Scientist: The target is Immunity protein 10 of a polymorphic toxin system from Pseudomonadota: MELHATVGAATSDIDDDESCANIYCHDAQQDYCFSLLRFPEEASIEVMVHDQLTAHVKDLTVRLTGDTIKVELDERTAARLDGHTHYVIHLAPGEHDPVLLRAALKEIFDGKSGYRDDSASA

The starting design is an 80-residue minibinder: SLEELLEEVEELLEEAKKSPSYKKFQKKNPDFAKMMEDHIEIIENPESSEEEVLKAAIMLRMMLRYLLMALEEIEERKQQ

Here is the predicted structure of the unmutated complex.
């Protein structure tokens, strides 16, 4: 599934165990969202897509290349959502904080192998 | 109907604002908060077309459902 989105990203606060790391990608043209959320010390990443479809996973494949996020979900996870196993999310250049986005993704995937930042390969 | 959708949006927004964590979440997630405010502005602008209001309301409902899920999880963690 191909999205053209704005993104909101946040890291958790070390001094506030009620905060979470998250990204929220919002495509107004397609009426669609893709989000990842992780609370401190939780093993699971929460994936939420369009209209509150939610799955909890231990890991997933995410690759950040420049202003593009590529996501791969296994078939079981996609079936719990809306059936999409692949996402290509284009973020508008200069309309998001790329440092904060990378920091949020690093925290969401802390201790996990599914995330890679390939910004140098753009 | 658009009227029913707008009532649902209003109810979800009021429910989110009742959470003790609402203000902190919006402060820590300023881009998310800005996206919400942008859709609210479209809905409240008398010059917006019915189609623009409908689209903004659909998107805002989606955002409010995400927000309420996050706030509920935050509140549940407070009880642990």

What does the site look like?

Colleague: The structures and changes in binding are all computed, not measured. Binder helices 3 and 4 lie across target strands bearing Y24, H26, S35 and M48. Around them, target loops offer F39 for packing and acidic D16, E18, E42 and D51 to the binder's lysines and arginines.

Scientist: What does E7Q/R65K/E73Q do?

Colleague: It is predicted to strengthen binding and becomes the current lead. Binder E73 sits near the like charge of target E46, whereas Q73 hydrogen-bonds to it and still rests on target F39. Relieving that repulsion is the likely benefit, though it isn't isolated. K65 keeps the salt bridge to target D51, and position 7 has no lasting contact.

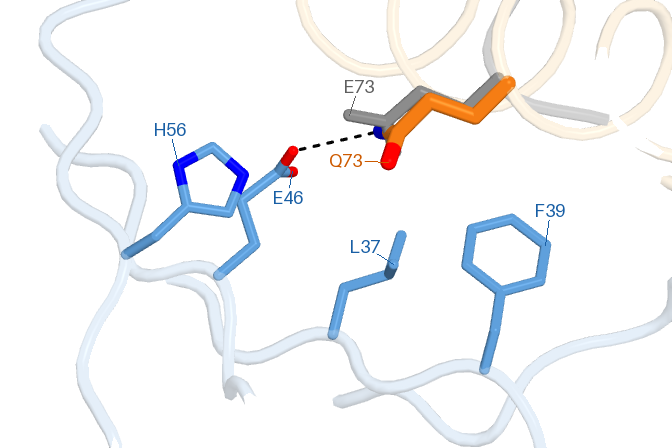
E73Q near target L37, F39, E46 and H56, with the old side chain gray, the new one orange and target residues blue. Each close-up shows one of several predicted models, with close polar atoms joined by dashes; the text counts only contacts that most of the models share.

Scientist: And K24R/K65R on that lead?

Colleague: That mutant is far inferior by the score. Binder position 24 switches its salt bridge from target D16 to E18, R65 keeps the same partners, and binder M35 loses target Y24. These modest shifts don't readily explain so large a drop.

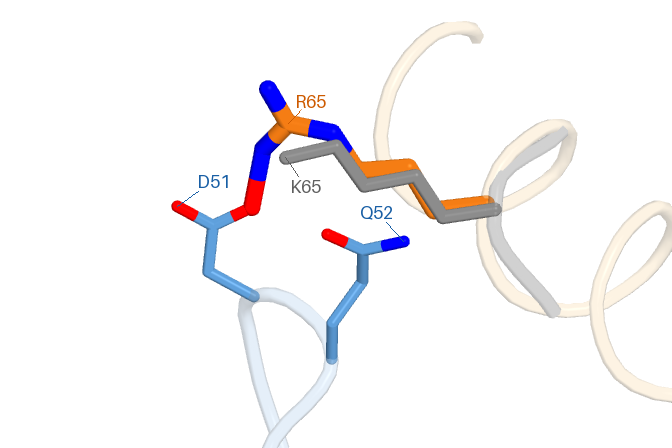
K65R beside target D51 and Q52.

Scientist: How about M59L/M62S/R77L?

Colleague: It is predicted to weaken binding greatly. In the lead, the methionines cover the target patch around H26, A28 and D31, while R77 pairs with target E42. The mutant has no reliable placement, so lost packing and charge pairing are only plausible causes.

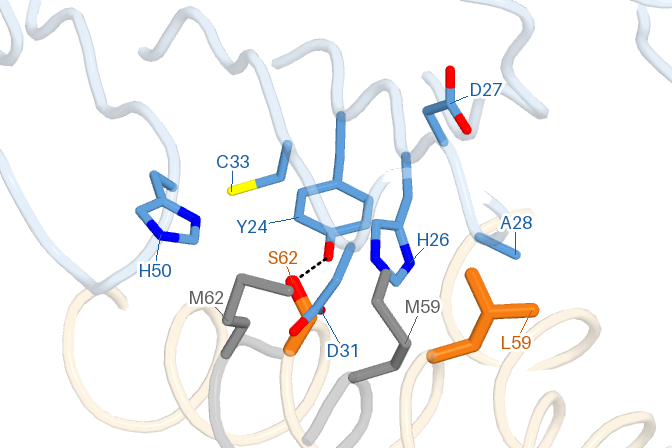
M62S and M59L with target Y24, H26, D27, A28, D31, C33 and H50.

Scientist: What happens with F32I/R61M/K65R?

Colleague: Predicted binding weakens sharply, and the binder's position becomes uncertain. In the lead, F32 lies against target Y24, R61 grazes target D51, and K65 pairs with that same acid. Removing an aromatic ring and a positive charge may both matter.

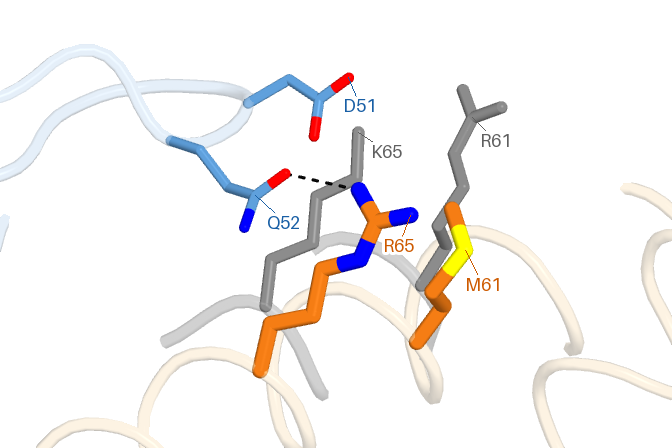
K65R and R61M near target D51 and Q52.

Scientist: And D31E/I42T in the binder?

Colleague: It is inferior by the score. Binder D31 only brushes target V7 and G8; the longer E31 hydrogen-bonds to the backbone of target A9 and D97, but also approaches D97's negative charge. Elsewhere, binder K55 and M59 lose the target's own D31. Position 42 has no steady target contact, though threonine could disturb the binder's internal packing. Either substitution might be responsible.

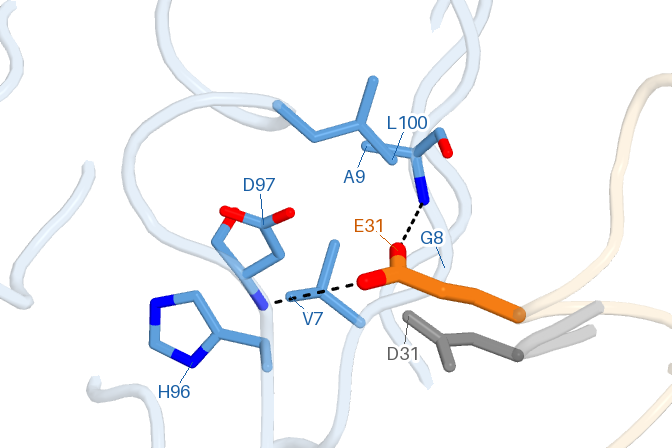
Binder D31E among target V7, G8, A9, H96, D97 and L100.

Scientist: What about D31F/K78F?

Colleague: This pair is predicted to weaken binding severely, with no dependable pose. It puts a bulky ring where binder D31 hardly meets the target, and removes the lysine lying against target E18. Greasy rings may suit these polar edges poorly.

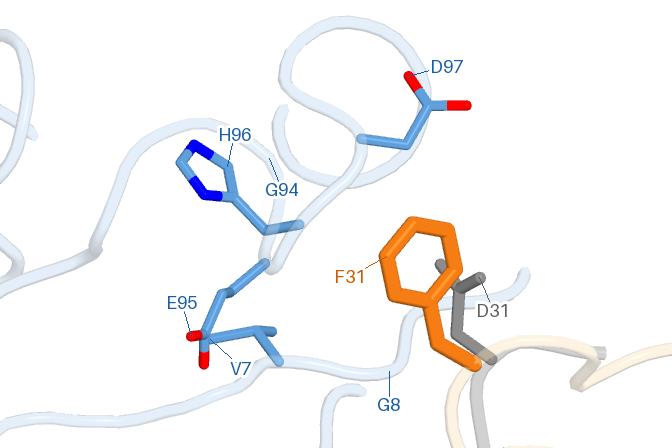
Binder D31F near target V7, G8, G94, E95, H96 and D97.

Scientist: How does K28R/I58L/I74M fare?

Colleague: By the score it is far inferior. The lead's K28 pairs with target D13, I58 touches target D31, and I74 rests on target E18 and F39. Each substitution preserves charge or hydrophobicity, so shape may matter, but the modelled complex is too uncertain to say.

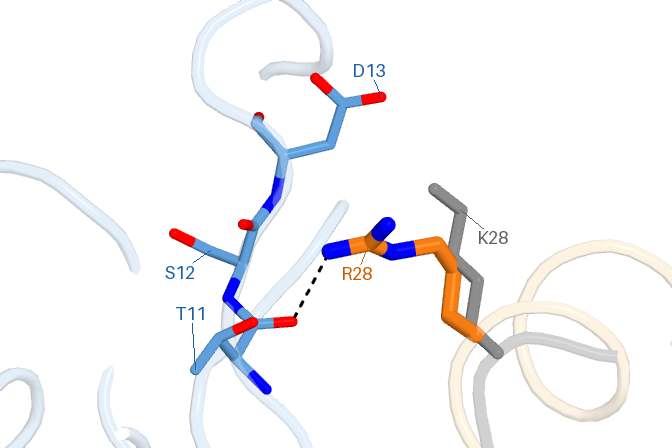
K28R beside target T11, S12 and D13.

Scientist: And K24R/D31E/M63E/K65R?

Colleague: It is superior by the score, and all four substitutions carry forward. Binder E63 keeps methionine's packing on target Y24 and H26 and adds a hydrogen bond to H26, whose ring can donate to a carboxylate. E31 reaches the backbone of target A9 and D97, R24 pairs with target D16, and R65 with target D51. Binder M35 also gains target T6 and V7. The other three substitutions have each appeared in inferior mutants, which points toward M63E, although the combination may be what counts.

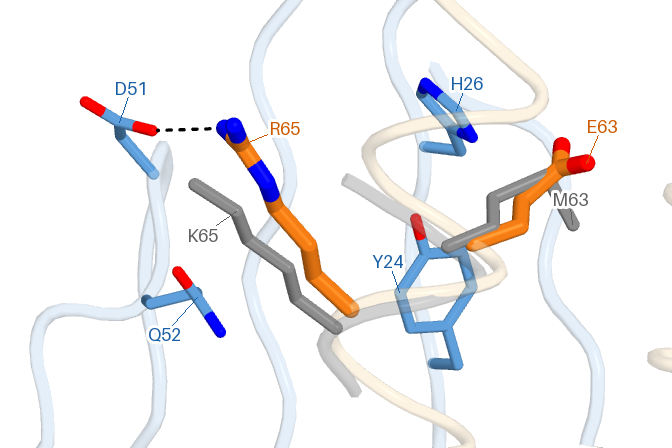
K65R and M63E with target Y24, H26, D51 and Q52.

Scientist: What does L54E/Y66M/Q73E give?

Colleague: Much weaker predicted binding, without a trustworthy pose. The lead's Y66 hydrogen-bonds to target N22 and nestles among Y24, S35, L37 and M48, a role flexible methionine probably fills poorly. Q73E may also restore the repulsion with target E46. Binder L54 has no steady contact to lose.

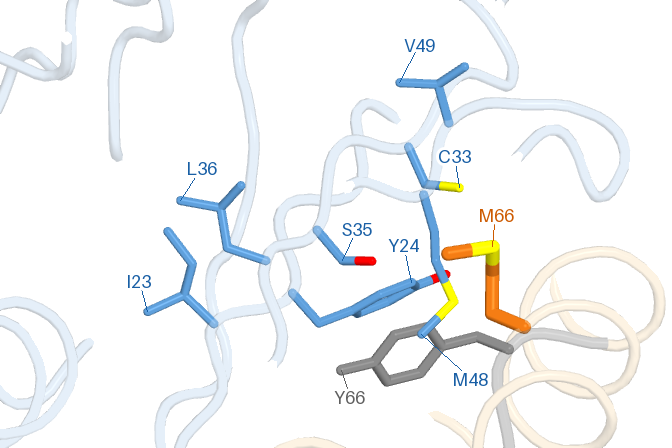
Y66M among target I23, Y24, C33, S35, L36, M48 and V49.

Scientist: How about M62P/Y66W?

Colleague: This mutant is predicted to strengthen binding and takes over as the current lead. Binder W66 packs against target N22, Y24, S35 and M48, with a hydrogen bond to S35 replacing tyrosine's to N22. P62 only skims the target patch where methionine lay against H26, D31 and Y32. The broader indole plausibly covers the strands better, and a shorter neighbor might make room for it. Proline usually strains a helix, though, and the two effects aren't separated.

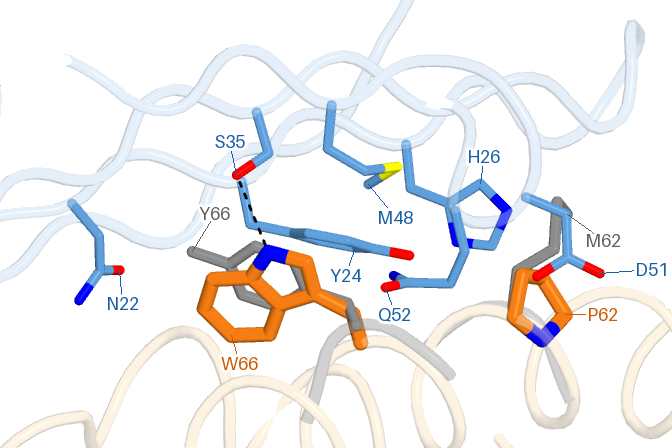
Y66W and M62P with target N22, Y24, H26, S35, M48, D51 and Q52.

Scientist: And I58K/M59K?

Colleague: It comes out far inferior by the score and can't be placed with confidence. The lead's I58 just reaches target D31, while M59 lies on target H26 and A28. Despite the nearby acid, two lysines may sacrifice nonpolar packing and crowd positive charge onto helix 4.

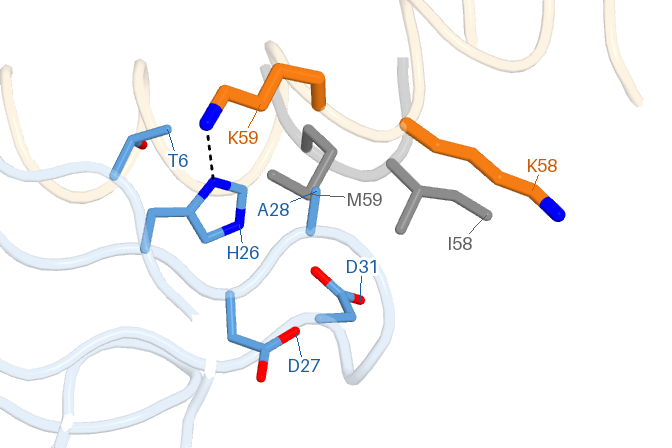
M59K and I58K near target T6, H26, D27, A28 and D31.

Scientist: What happens with E3Q/L54A/I58T/P62G?

Colleague: Binding is predicted to weaken. Of proline's light contacts, G62 retains only target Y24, while T58 settles against target D31. Binder E31 also comes near the like charge of target D97. Positions 3 and 54 stay off the interface. Glycine may loosen the helix and leave a gap, but it isn't tested alone.

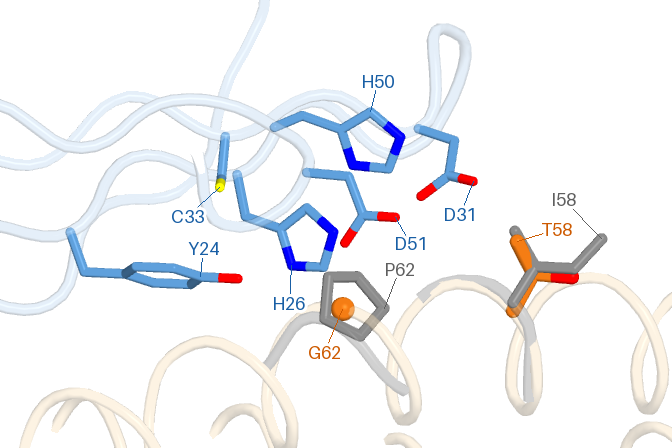
P62G and I58T with target Y24, H26, D31, C33, H50 and D51.

Scientist: What about K23E/I58T?

Colleague: Predicted binding is essentially unchanged, so the lead stays. Binder position 23 has no stable partner, and either side chain at 58 only grazes target D31. That tolerance suggests I58T isn't the main problem in the previous mutant.

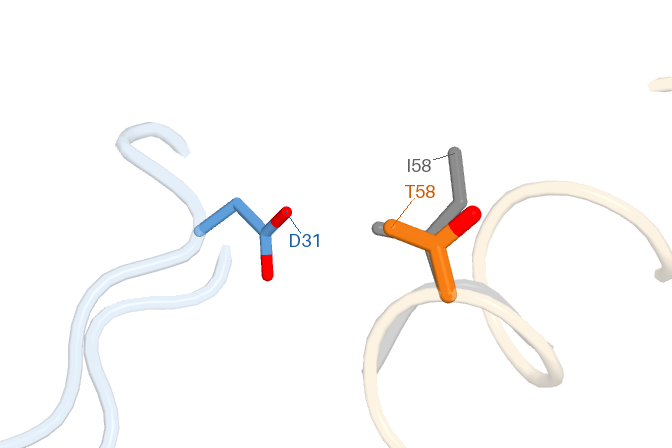
I58T beside target D31.

Scientist: And Q26M/K55Q/E72D?

Colleague: It is about level by the score and isn't kept. None of these binder positions holds a steady target contact before or after, which fits the lack of effect.

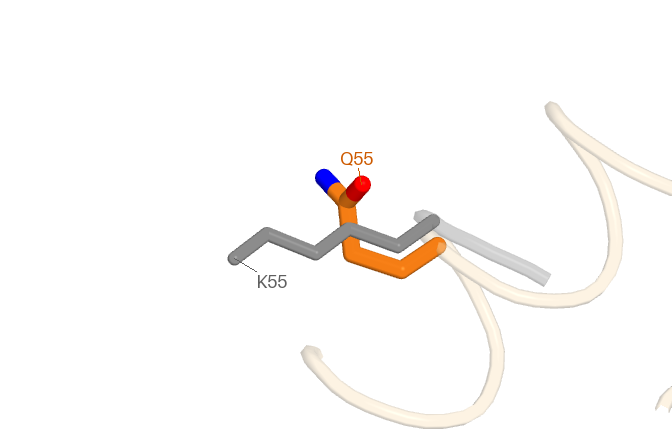
K55Q, with no target residue close enough to draw.

Scientist: How does E31K/F32Y/M59R/M69E do?

Colleague: It is predicted to weaken binding greatly, leaving the pose unresolved. Lysine can't accept the hydrogen bonds that binder E31 makes with the backbone of target A9 and D97. The mutant also alters F32 on target Y24, M59 on target H26 and A28, and M69 near target Q52, so there are several possible causes.

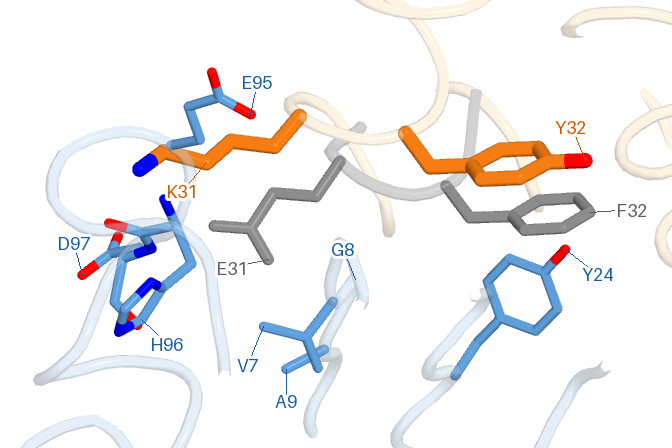
E31K and F32Y near target V7, G8, A9, Y24, E95, H96 and D97.

Scientist: What about N29F/F32Y/Q73H?

Colleague: That one is far inferior by the score, with no reliable placement. It replaces two hydrogen-bonding amides, binder N29 facing target N22 and Q73 facing target E46, with rings that may not fit. F32Y, next to target Y24, appears in a second poor mutant, which is suspicious but not proof.

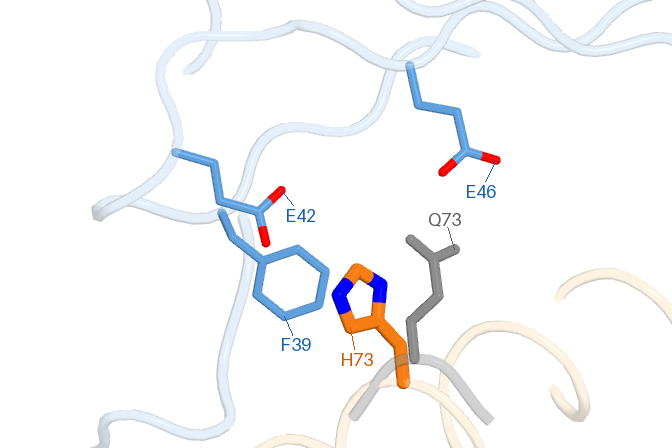
Q73H with target F39, E42 and E46.

Scientist: And F25L/I74E?

Colleague: Predicted binding is much weaker, and the pose is uncertain. The lead's I74 lies against target E18 and F39, so glutamate would probably trade hydrophobic packing for repulsion. Binder F25 only brushes target C20, but shrinking it could also contribute.

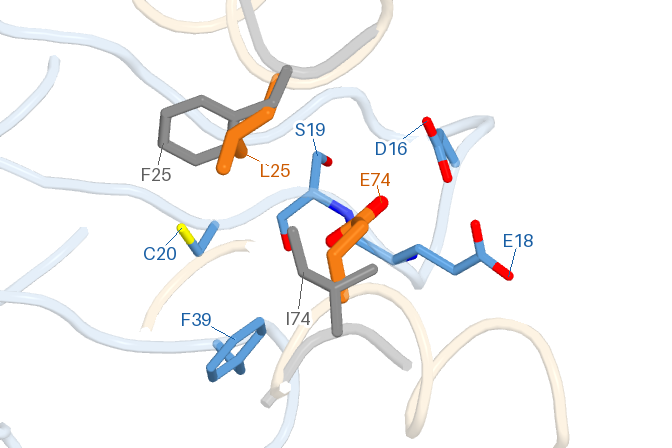
I74E and F25L laid onto the earlier design's pose, with target D16, E18, S19, C20 and F39.

Scientist: Which design is best overall?

Colleague: The lead that emerges from M62P/Y66W: SLEELLQEVEELLEEAKKSPSYKRFQKKNPEFAKMMEDHIEIIENPESSEEEVLKAAIMLRPELRWLLMALEQIEERKQQ

It carries E7Q/K24R/D31E/M62P/M63E/Y66W/E73Q, with position 65 back to arginine. It is far superior to the start by the score, and its interface is predicted with confidence.

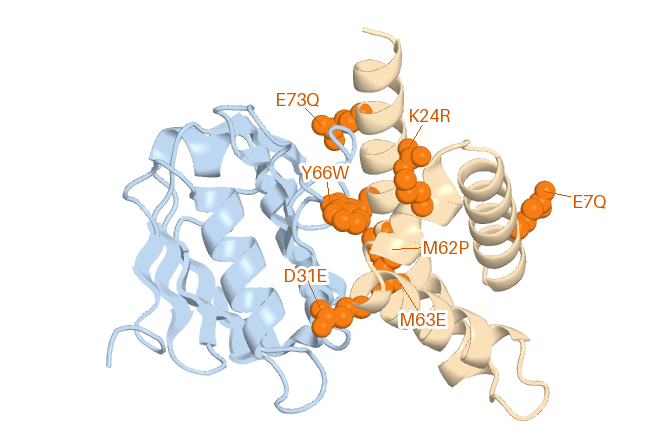
The final complex, with the target pale blue, the binder pale orange and side chains that differ from the start as orange spheres.

Scientist: So what does this target want from a binder?

Colleague: The predictions favor packing across its strands, supported by hydrogen bonds. At the center, that means a large aromatic, W66, over target Y24, S35 and M48, with F32 and M35 also against Y24. Beside target H26 they favor nonpolar M59 and a hydrogen-bond acceptor, E63. Compact P62 is favored together with W66.

Around the rim, they favor positive side chains at binder 24, 28, 65, 77 and 78 facing the acidic loops, neutral amides at 29 and 73, hydrophobic I74 on target F39 and, in the right combination, E31 reaching the target backbone.

They argue against acids facing target E18 or E46, positive charge at binder 59, glycine at 62, and loss of the rings at 32 or 66. Since the substitutions come in groups, each of these single-position preferences remains an inference.